Sequence variants of a minibinder against a PilN domain-containing protein

Target, from the Kluyvera intermedia PilN domain-containing protein: MSQQLAERVQQRNAQRLQSAQLRQRQAGRQKTQAWSSRLTQLAEKLPAPAWLTALSYRDGVLSLTGTLTQFSAFSILDEGFASVADFLSGQAEKIQRDSEGLWLFEYQLREDVGYETP

Starting binder, 80 residues: MNLSYIALLLIDPKTGLPYGPPENKFSFVVDDKELAAKFKDDGEVEFINLNGKEFTDDEIEDLKELSKALKDFFERVPPQ

The two are predicted to dock like this:
Amino acid sequence: MSQQLAERVQQRNAQRLQSAQLRQRQAGRQKTQAWSSRLTQLAEKLPAPAWLTALSYRDGVLSLTGTLTQFSAFSILDEGFASVADFLSGQAEKIQRDSEGLWLFEYQLREDVGYETP
Amino acid sequence: MNLSYIALLLIDPKTGLPYGPPENKFSFVVDDKELAAKFKDDGEVEFINLNGKEFTDDEIEDLKELSKALKDFFERVPPQ
Repeated sequence: MSQQLAERVQQRNAQRLQSAQLRQRQAGRQKTQAWSSRLTQLAEKLPAPAWLTALSYRDGVLSLTGTLTQFSAFSILDEGFASVADFLSGQAEKIQRDSEGLWLFEYQLREDVGYETP
Repeated sequence: MNLSYIALLLIDPKTGLPYGPPENKFSFVVDDKELAAKFKDDGEVEFINLNGKEFTDDEIEDLKELSKALKDFFERVPPQ
């Protein structure tokens, strides 16, 4: 009776399952580490006259809402956000001045997603 | 972890107060699971499960790392 053969097949199947679970875990960790890097870059690209009031991410779009005390800071922000890793070039959806003299902006970045790793 | 939604509420620089509920600074959706992260005074993060679905230990560890990055981001935009 080929009991040793059956044991080798079971061991091979267990190794395949374990390897798939490890790849899935590492892919999830890489996605989490990517967000840490994204947030660090976003913080570094904000010029002093700018700060965020909201940040949301949905359906591959990162939306940033914030204020500028000077409109000239928008060019700095726009150029900086164009260099954030993992995103395509972004653009302002809105930029307008409120009654207090602040510039309100909404800026969108589309995530540059590749194929899912098998 | 497949992070599908983030909603971040930042400190209002004019008032120094959170823009959202005091206990819930951030909301995450991972697949069909929802939670909020709340930062404690000692720098630790507390998770509040919003829809009762279980998170694995690995997911919680990943979310702790993400929460640290959000905390660092939050601290770089200080209130006036």

The site is an exposed strand edge on the target, around Thr53 to Tyr57, and the neighbouring helix that carries Trp35, Leu39, Leu42 and Ala43. The starting binder pairs its first strand with that edge and lays its first helix against the target helix. All structures here are predictions, and the binding outcomes are computed from them rather than measured. Each variant is made from, and compared with, the best design so far, called the parent sequence.

1. Met1Gln + Tyr5Ile is predicted to bind far more tightly and becomes the parent sequence. Binder Tyr5 lay against target Arg58, whereas Ile5 sits among target Trp35, Leu55 and Tyr57 and takes over the backbone hydrogen bond to Tyr57 from binder Ile6. Binder Ala7 and Leu9 now pair with target Leu55 and Thr53, and residue 1 moves from target Thr32 to Gly28. The strand seems to slip into a register that buries a branched hydrophobic side chain, although neither mutation is tested alone.

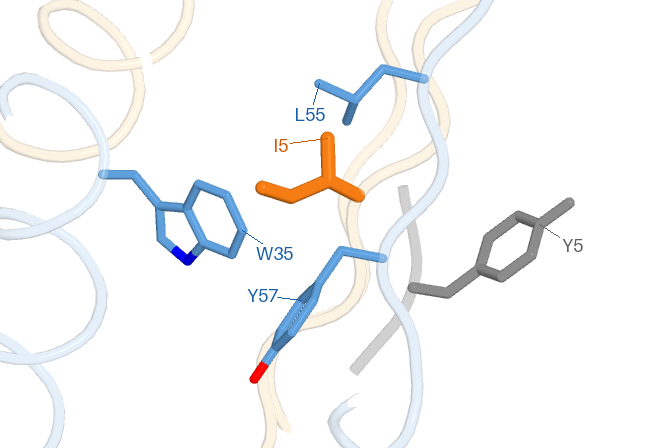
Tyr5Ile beside target Trp35, Leu55 and Tyr57, with the old binder overlaid on the new pose, the old side chain gray, the new one orange and target residues blue. Here and below, any dashes link polar atoms that lie close in one sampled model; a bond that most other predictions lack is treated as absent in the text.

2. Leu9Ile + Asp12Val ranks about the same, so the parent sequence stays. Binder Ile9 keeps the backbone bond to target Thr53 and adds some packing there, while loop residue 12 goes from grazing target Trp51 to grazing Thr53 and Thr67. A backbone bond can be made by either leucine or isoleucine, which may explain the tolerance.

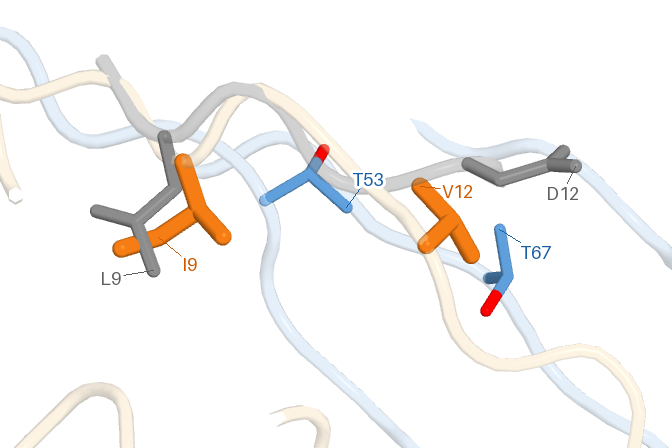
Leu9Ile and Asp12Val with target Thr53 and Thr67.

3. Asp12Gln + Phe73Trp is expected to reduce affinity and is dropped. On the binder helix, Phe73 fills a hydrophobic pocket lined by target Leu39, Leu42, Ala43, Leu52 and Leu55. Trp73 reaches target Leu46 but gives up Leu55, suggesting that the larger ring fits differently. Binder Gln12 also loses the faint contact with target Trp51, so the cost cannot be assigned to one mutation.

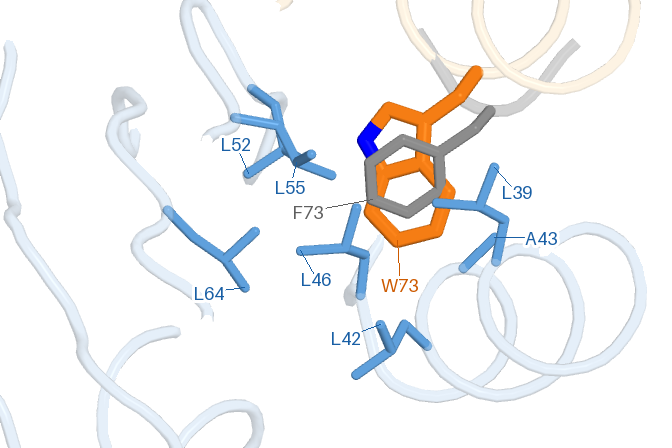
Phe73Trp among target Leu39, Leu42, Ala43, Leu46, Leu52 and Leu55.

4. With Leu3Phe + Lys71Leu, predicted binding is essentially unchanged, and neither is kept. Strand residue Leu3 touches target Thr32, and Phe3 extends this to Lys31, Trp35 and Tyr57. However, binder Ile5 stops packing against target Tyr57, so the ring may simply trade one contact for another. Binder position 71 stays off the interface with either side chain.

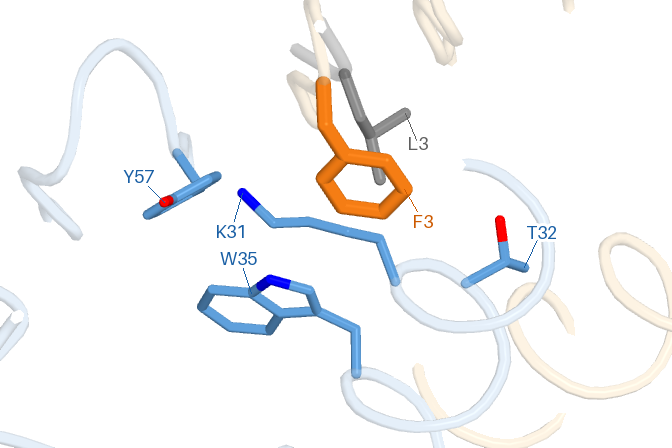
Leu3Phe with target Lys31, Thr32, Trp35 and Tyr57.

5. Ser4Asp + Leu66Phe ranks far worse and is discarded. Binder Leu66 rests on target Trp35, and Phe66 also reaches Leu39, but the backbone bond between binder Leu9 and target Thr53 disappears. Asp4, like the serine, only skims the target near Arg58. Extra bulk under the binder helix might disturb the strand pairing, though this pair alone cannot show that.

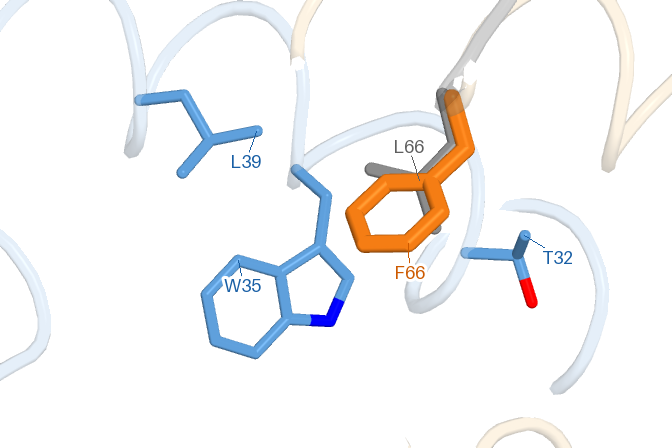
Leu66Phe with target Thr32, Trp35 and Leu39.

6. The predicted effect of Thr15Ile is neutral, and the threonine stays. This binder loop residue only brushes target Leu102, and isoleucine finds no lasting contact. Binder Leu9 gains packing against target Thr53 without changing the ranking. Added hydrophobicity probably has little to offer where there is nothing to bury it against.

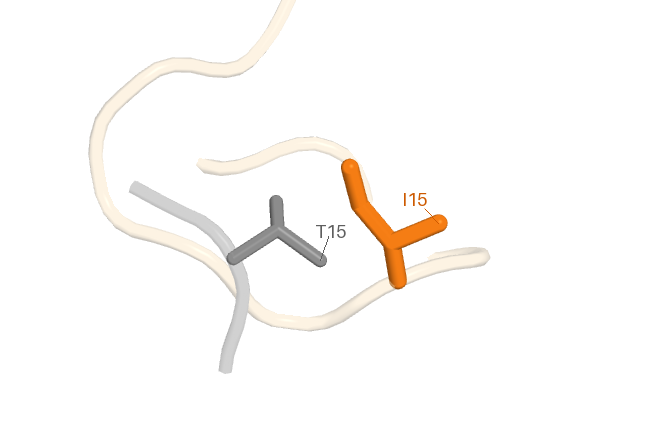
Thr15Ile, with the old binder overlaid on the new pose and no target residue near enough to draw.

7. Pro78Arg is predicted to improve binding and joins the parent sequence. In the loop after the binder helix, Pro78 has no stable target contact, and Arg78 only just reaches target Trp51. Elsewhere, binder Leu9 and Arg76 gain packing against target Thr53 and Ala43, binder Asp58 moves from target Arg29 to Arg25, and binder Gln1 and Leu3 lose contacts. The benefit may be indirect, with the loop settling more easily without proline's constraint.

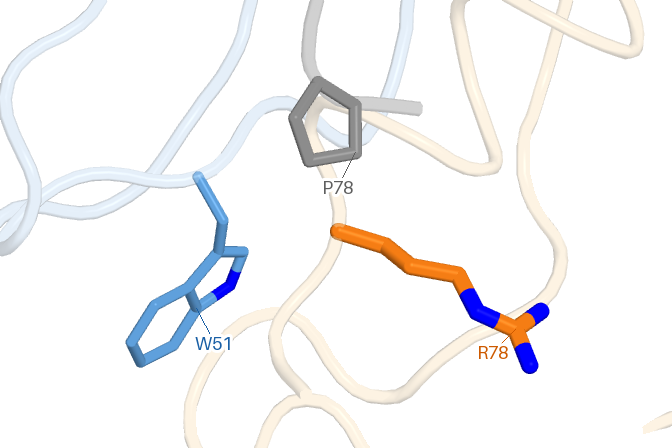
Pro78Arg near target Trp51, with the old binder overlaid on the new pose.

8. Leu8Arg leaves the ranking about where it was and is not adopted. Strand residue Leu8 lies against target Ala54, while Arg8 makes only glancing contact with Thr53 and Ala54. Binder Asp58 swings from target Arg25 to a salt bridge with Arg29. Tolerance of a charge suggests that position 8 is fairly exposed.

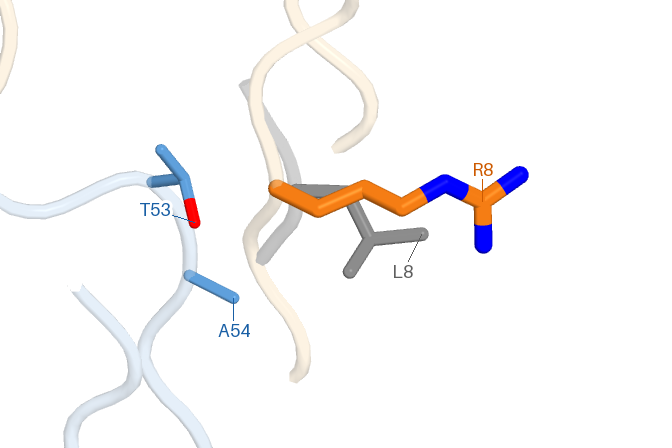
Leu8Arg with target Thr53 and Ala54.

9. Ala7His + Phe73Val is predicted to bind far more weakly and is rejected. The binder can no longer be placed reliably, so there are no new contacts to interpret. In the parent sequence, Ala7 pairs with target Leu55 and Phe73 fills the adjacent pocket. Valine could leave a cavity and histidine could crowd the strand, but both are inferences.

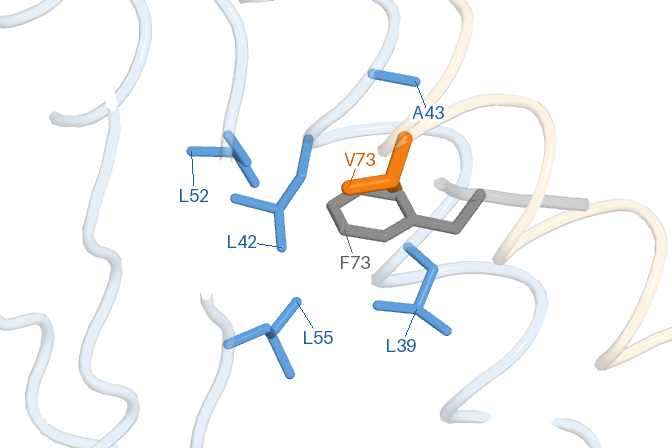
Phe73Val with target Leu39, Leu42, Ala43, Leu52 and Leu55.

10. Ser4Asp + Asp58Gly has no clear effect on expected affinity, and the parent sequence stands. Binder Asp4 adds a salt bridge to the serine's contact with target Arg58, while Gly58 gives up the bridge to target Arg25. Binder Asp62 gains one with target Arg29, so gains and losses may cancel. Since Asp4 is tolerated here, Leu66Phe looks the likelier cause in variant 5, although the backgrounds differ.

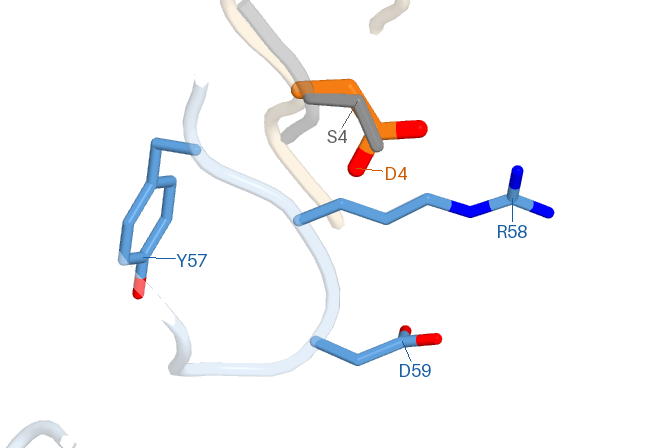
Ser4Asp with target Tyr57, Arg58 and Asp59.

11. For Ala7Phe + Pro79Phe the predicted effect is negative, and both are dropped. Binder Phe7 retains the backbone bond to target Leu55, but Phe79 loses the proline's packing against target Trp51. Binder Pro13 also loses its hydrogen bond to target Thr67, and binder Phe74 leaves target Thr53. Proline rings often stack well on tryptophan, so that loss is a plausible contributor.

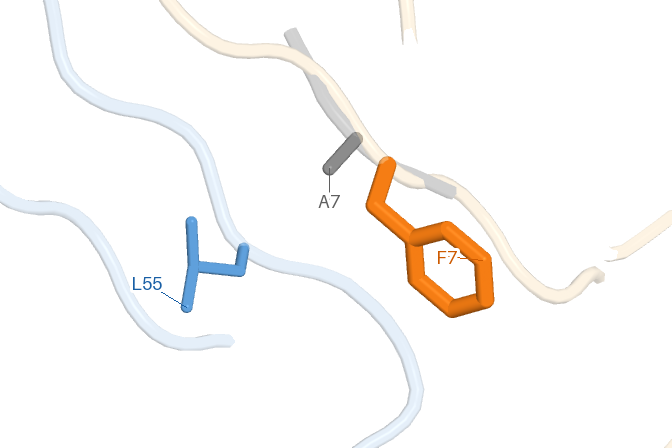
Ala7Phe beside target Leu55.

12. Ile5Asn + Phe73Val is predicted to impair binding severely and is not kept. Binder Asn5 hardly reaches target Tyr57, and Val73 retains only target Leu39 from the pocket. The binder shifts, losing the backbone pairing at its positions 5, 7 and 9. A polar residue at one hydrophobic anchor and a small one at the other probably leave too little to hold the strand in place.

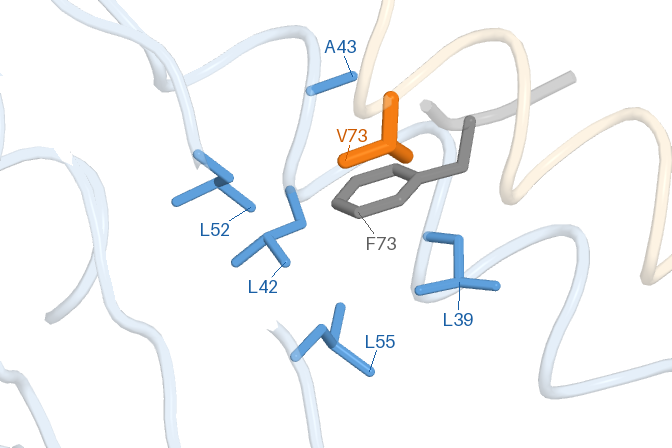
Phe73Val shown against target Leu39, Leu42, Ala43, Leu52 and Leu55.

13. Arg76Trp + Arg78Leu ranks worse, so both arginines remain. Near the end of the binder helix, Arg76 touches target Ala43, and Trp76 spreads over Thr40 and Glu44 as well. Binder Leu78 only grazes target Trp51 and Leu52. The contacts do not explain the decline, though removing positive charge near target Glu44 could play a part.

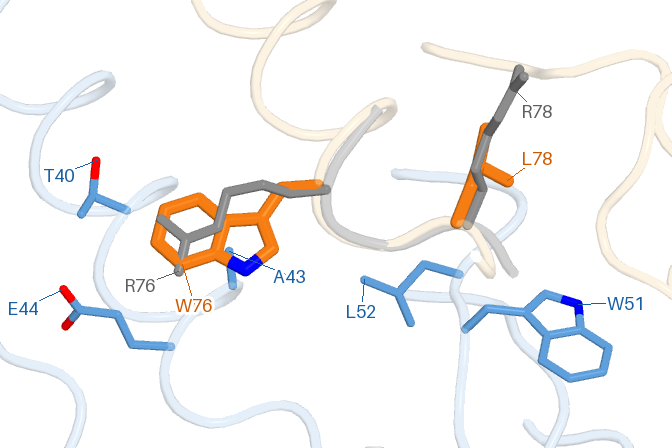
Arg76Trp and Arg78Leu with target Thr40, Ala43, Glu44, Trp51 and Leu52.

14. Glu65Ser + Pro79Trp is expected to reduce affinity and is set aside. Binder Ser65 loses a marginal contact with target Thr32, and Trp79 fails to replace the proline on target Trp51. The backbone bond from binder Val77 to target Leu52 goes too, along with the Pro13 and Phe74 contacts lost in variant 11. The resemblance suggests that Pro79 helps seat the binder's tail, although both variants carry a second mutation.

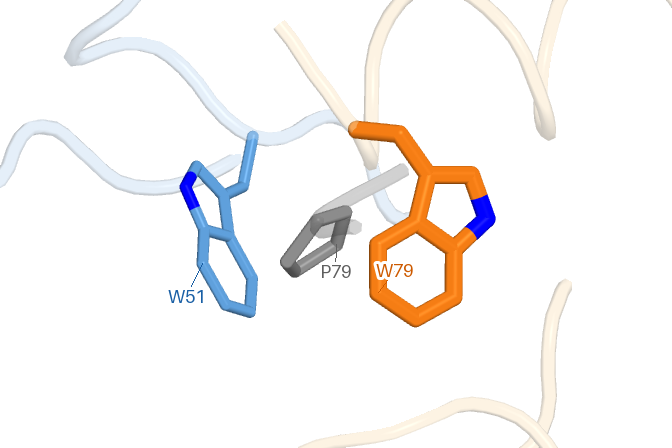
Pro79Trp beside target Trp51.

15. Ile6Asp ranks level with the parent sequence and is not carried forward. Strand residue Ile6 scarcely contacts target Leu55, whereas Asp6 forms a hydrogen bond to target Ser56 and a salt bridge with Arg58. Such polar interactions may only repay the cost of stripping water from the charged groups.

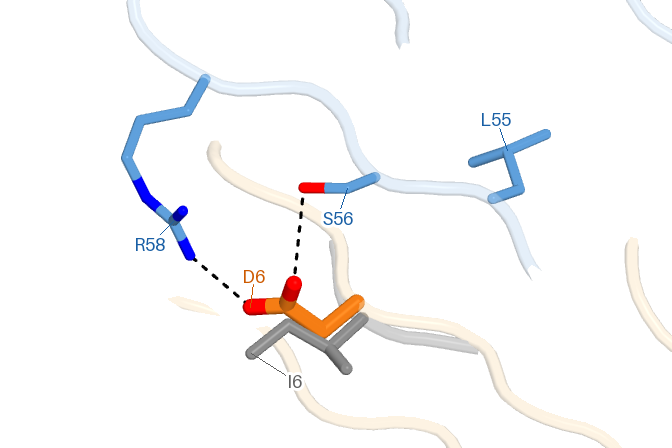
Ile6Asp with target Leu55, Ser56 and Arg58.

16. Asp58Tyr + Arg76Ala makes little difference to predicted binding, and the parent sequence is retained. Binder Tyr58 still lies against target Arg25, without the salt bridge, and Ala76 keeps only a trace of contact with target Ala43. Binder Ile5, Phe74 and Val77 also lose interactions. The two mutated side chains appear dispensable, but it is unclear why the other losses cost so little.

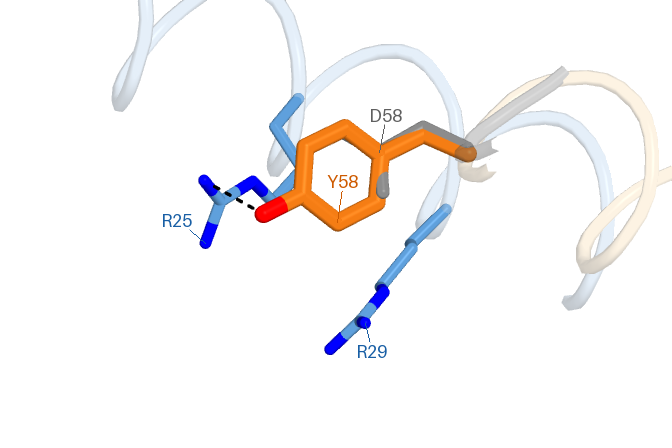
Asp58Tyr with target Arg25 and Arg29.

17. Ser4Lys + Leu8Arg is expected to enhance affinity, and both enter the parent sequence. Binder Lys4 still lies against target Arg58, despite their like charges, and Arg8 keeps the contact with target Ala54. Binder Leu3 regains target Thr32, and binder Asp58 switches from target Arg25 to Arg29. Leu8Arg alone produces that switch without benefit in variant 8, which points to Lys4 or the combination. The contacts offer no clear reason for the gain.

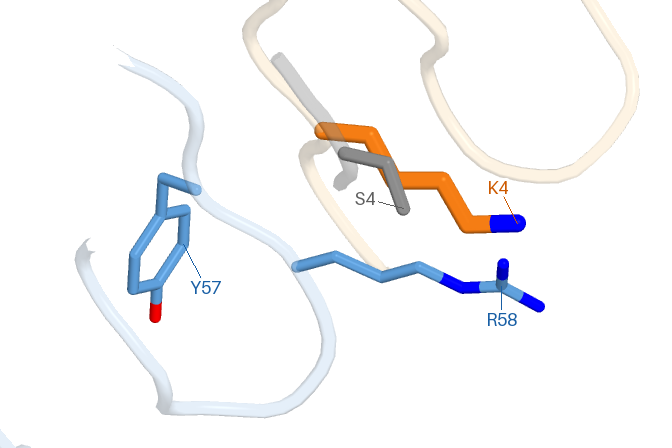
Ser4Lys with target Tyr57 and Arg58.

18. Phe73Leu is predicted to bind much more weakly, so phenylalanine stays. Binder Leu73 holds on to target Leu42, Ala43 and Leu52 but no longer reaches Leu39 or Leu55. Binder Ala69 and Phe74 pick up contacts around the pocket, while the links from binder Pro13 to target Trp51 and binder Glu61 to target Arg29 are lost. This single mutation suggests that hydrophobicity is not enough, and that the side chain must span the pocket.

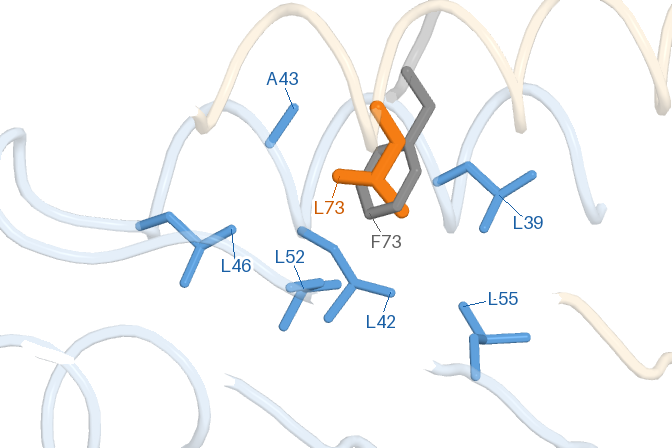
Phe73Leu among target Leu39, Leu42, Ala43, Leu46, Leu52 and Leu55.

The best design overall is variant 17, which carries Met1Gln + Ser4Lys + Tyr5Ile + Leu8Arg + Pro78Arg. It ranks far better than the start, and its interface is predicted with confidence.

Final sequence: QNLKIIARLLIDPKTGLPYGPPENKFSFVVDDKELAAKFKDDGEVEFINLNGKEFTDDEIEDLKELSKALKDFFERVRPQ

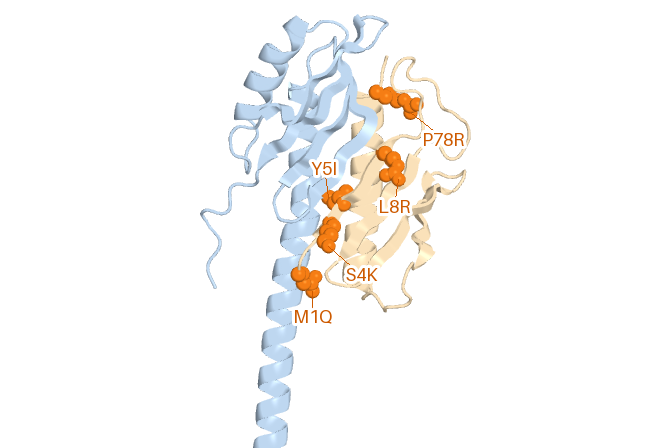
The final complex, with the target pale blue, the binder pale orange and side chains that differ from the start as orange spheres.

Against this target, the predictions favor a binder strand whose positions 5, 7 and 9 pair with the backbone of target Tyr57, Leu55 and Thr53, with a branched hydrophobic residue such as isoleucine at position 5. On the binder helix, they favor phenylalanine at 73, the best-supported side-chain preference, flanked by Leu66 and Leu70 against target Trp35 and Leu39. At the binder's far end, the preferred arrangement has Val77 paired with target Leu52, arginine rather than proline at 78, and Pro79 against target Trp51.

Charge pairing seems to matter less. Binder Asp58, Glu61 and Asp62 gather around target Arg29 in the final model, but variants that add or remove salt bridges at binder positions 4, 6 and 58 can rank unchanged. The clearest thing to avoid is shrinking Phe73. Paired mutations also argue, less directly, against a polar residue at binder position 5, tryptophan at 73, and large aromatic side chains at 7, 66, 76 or 79.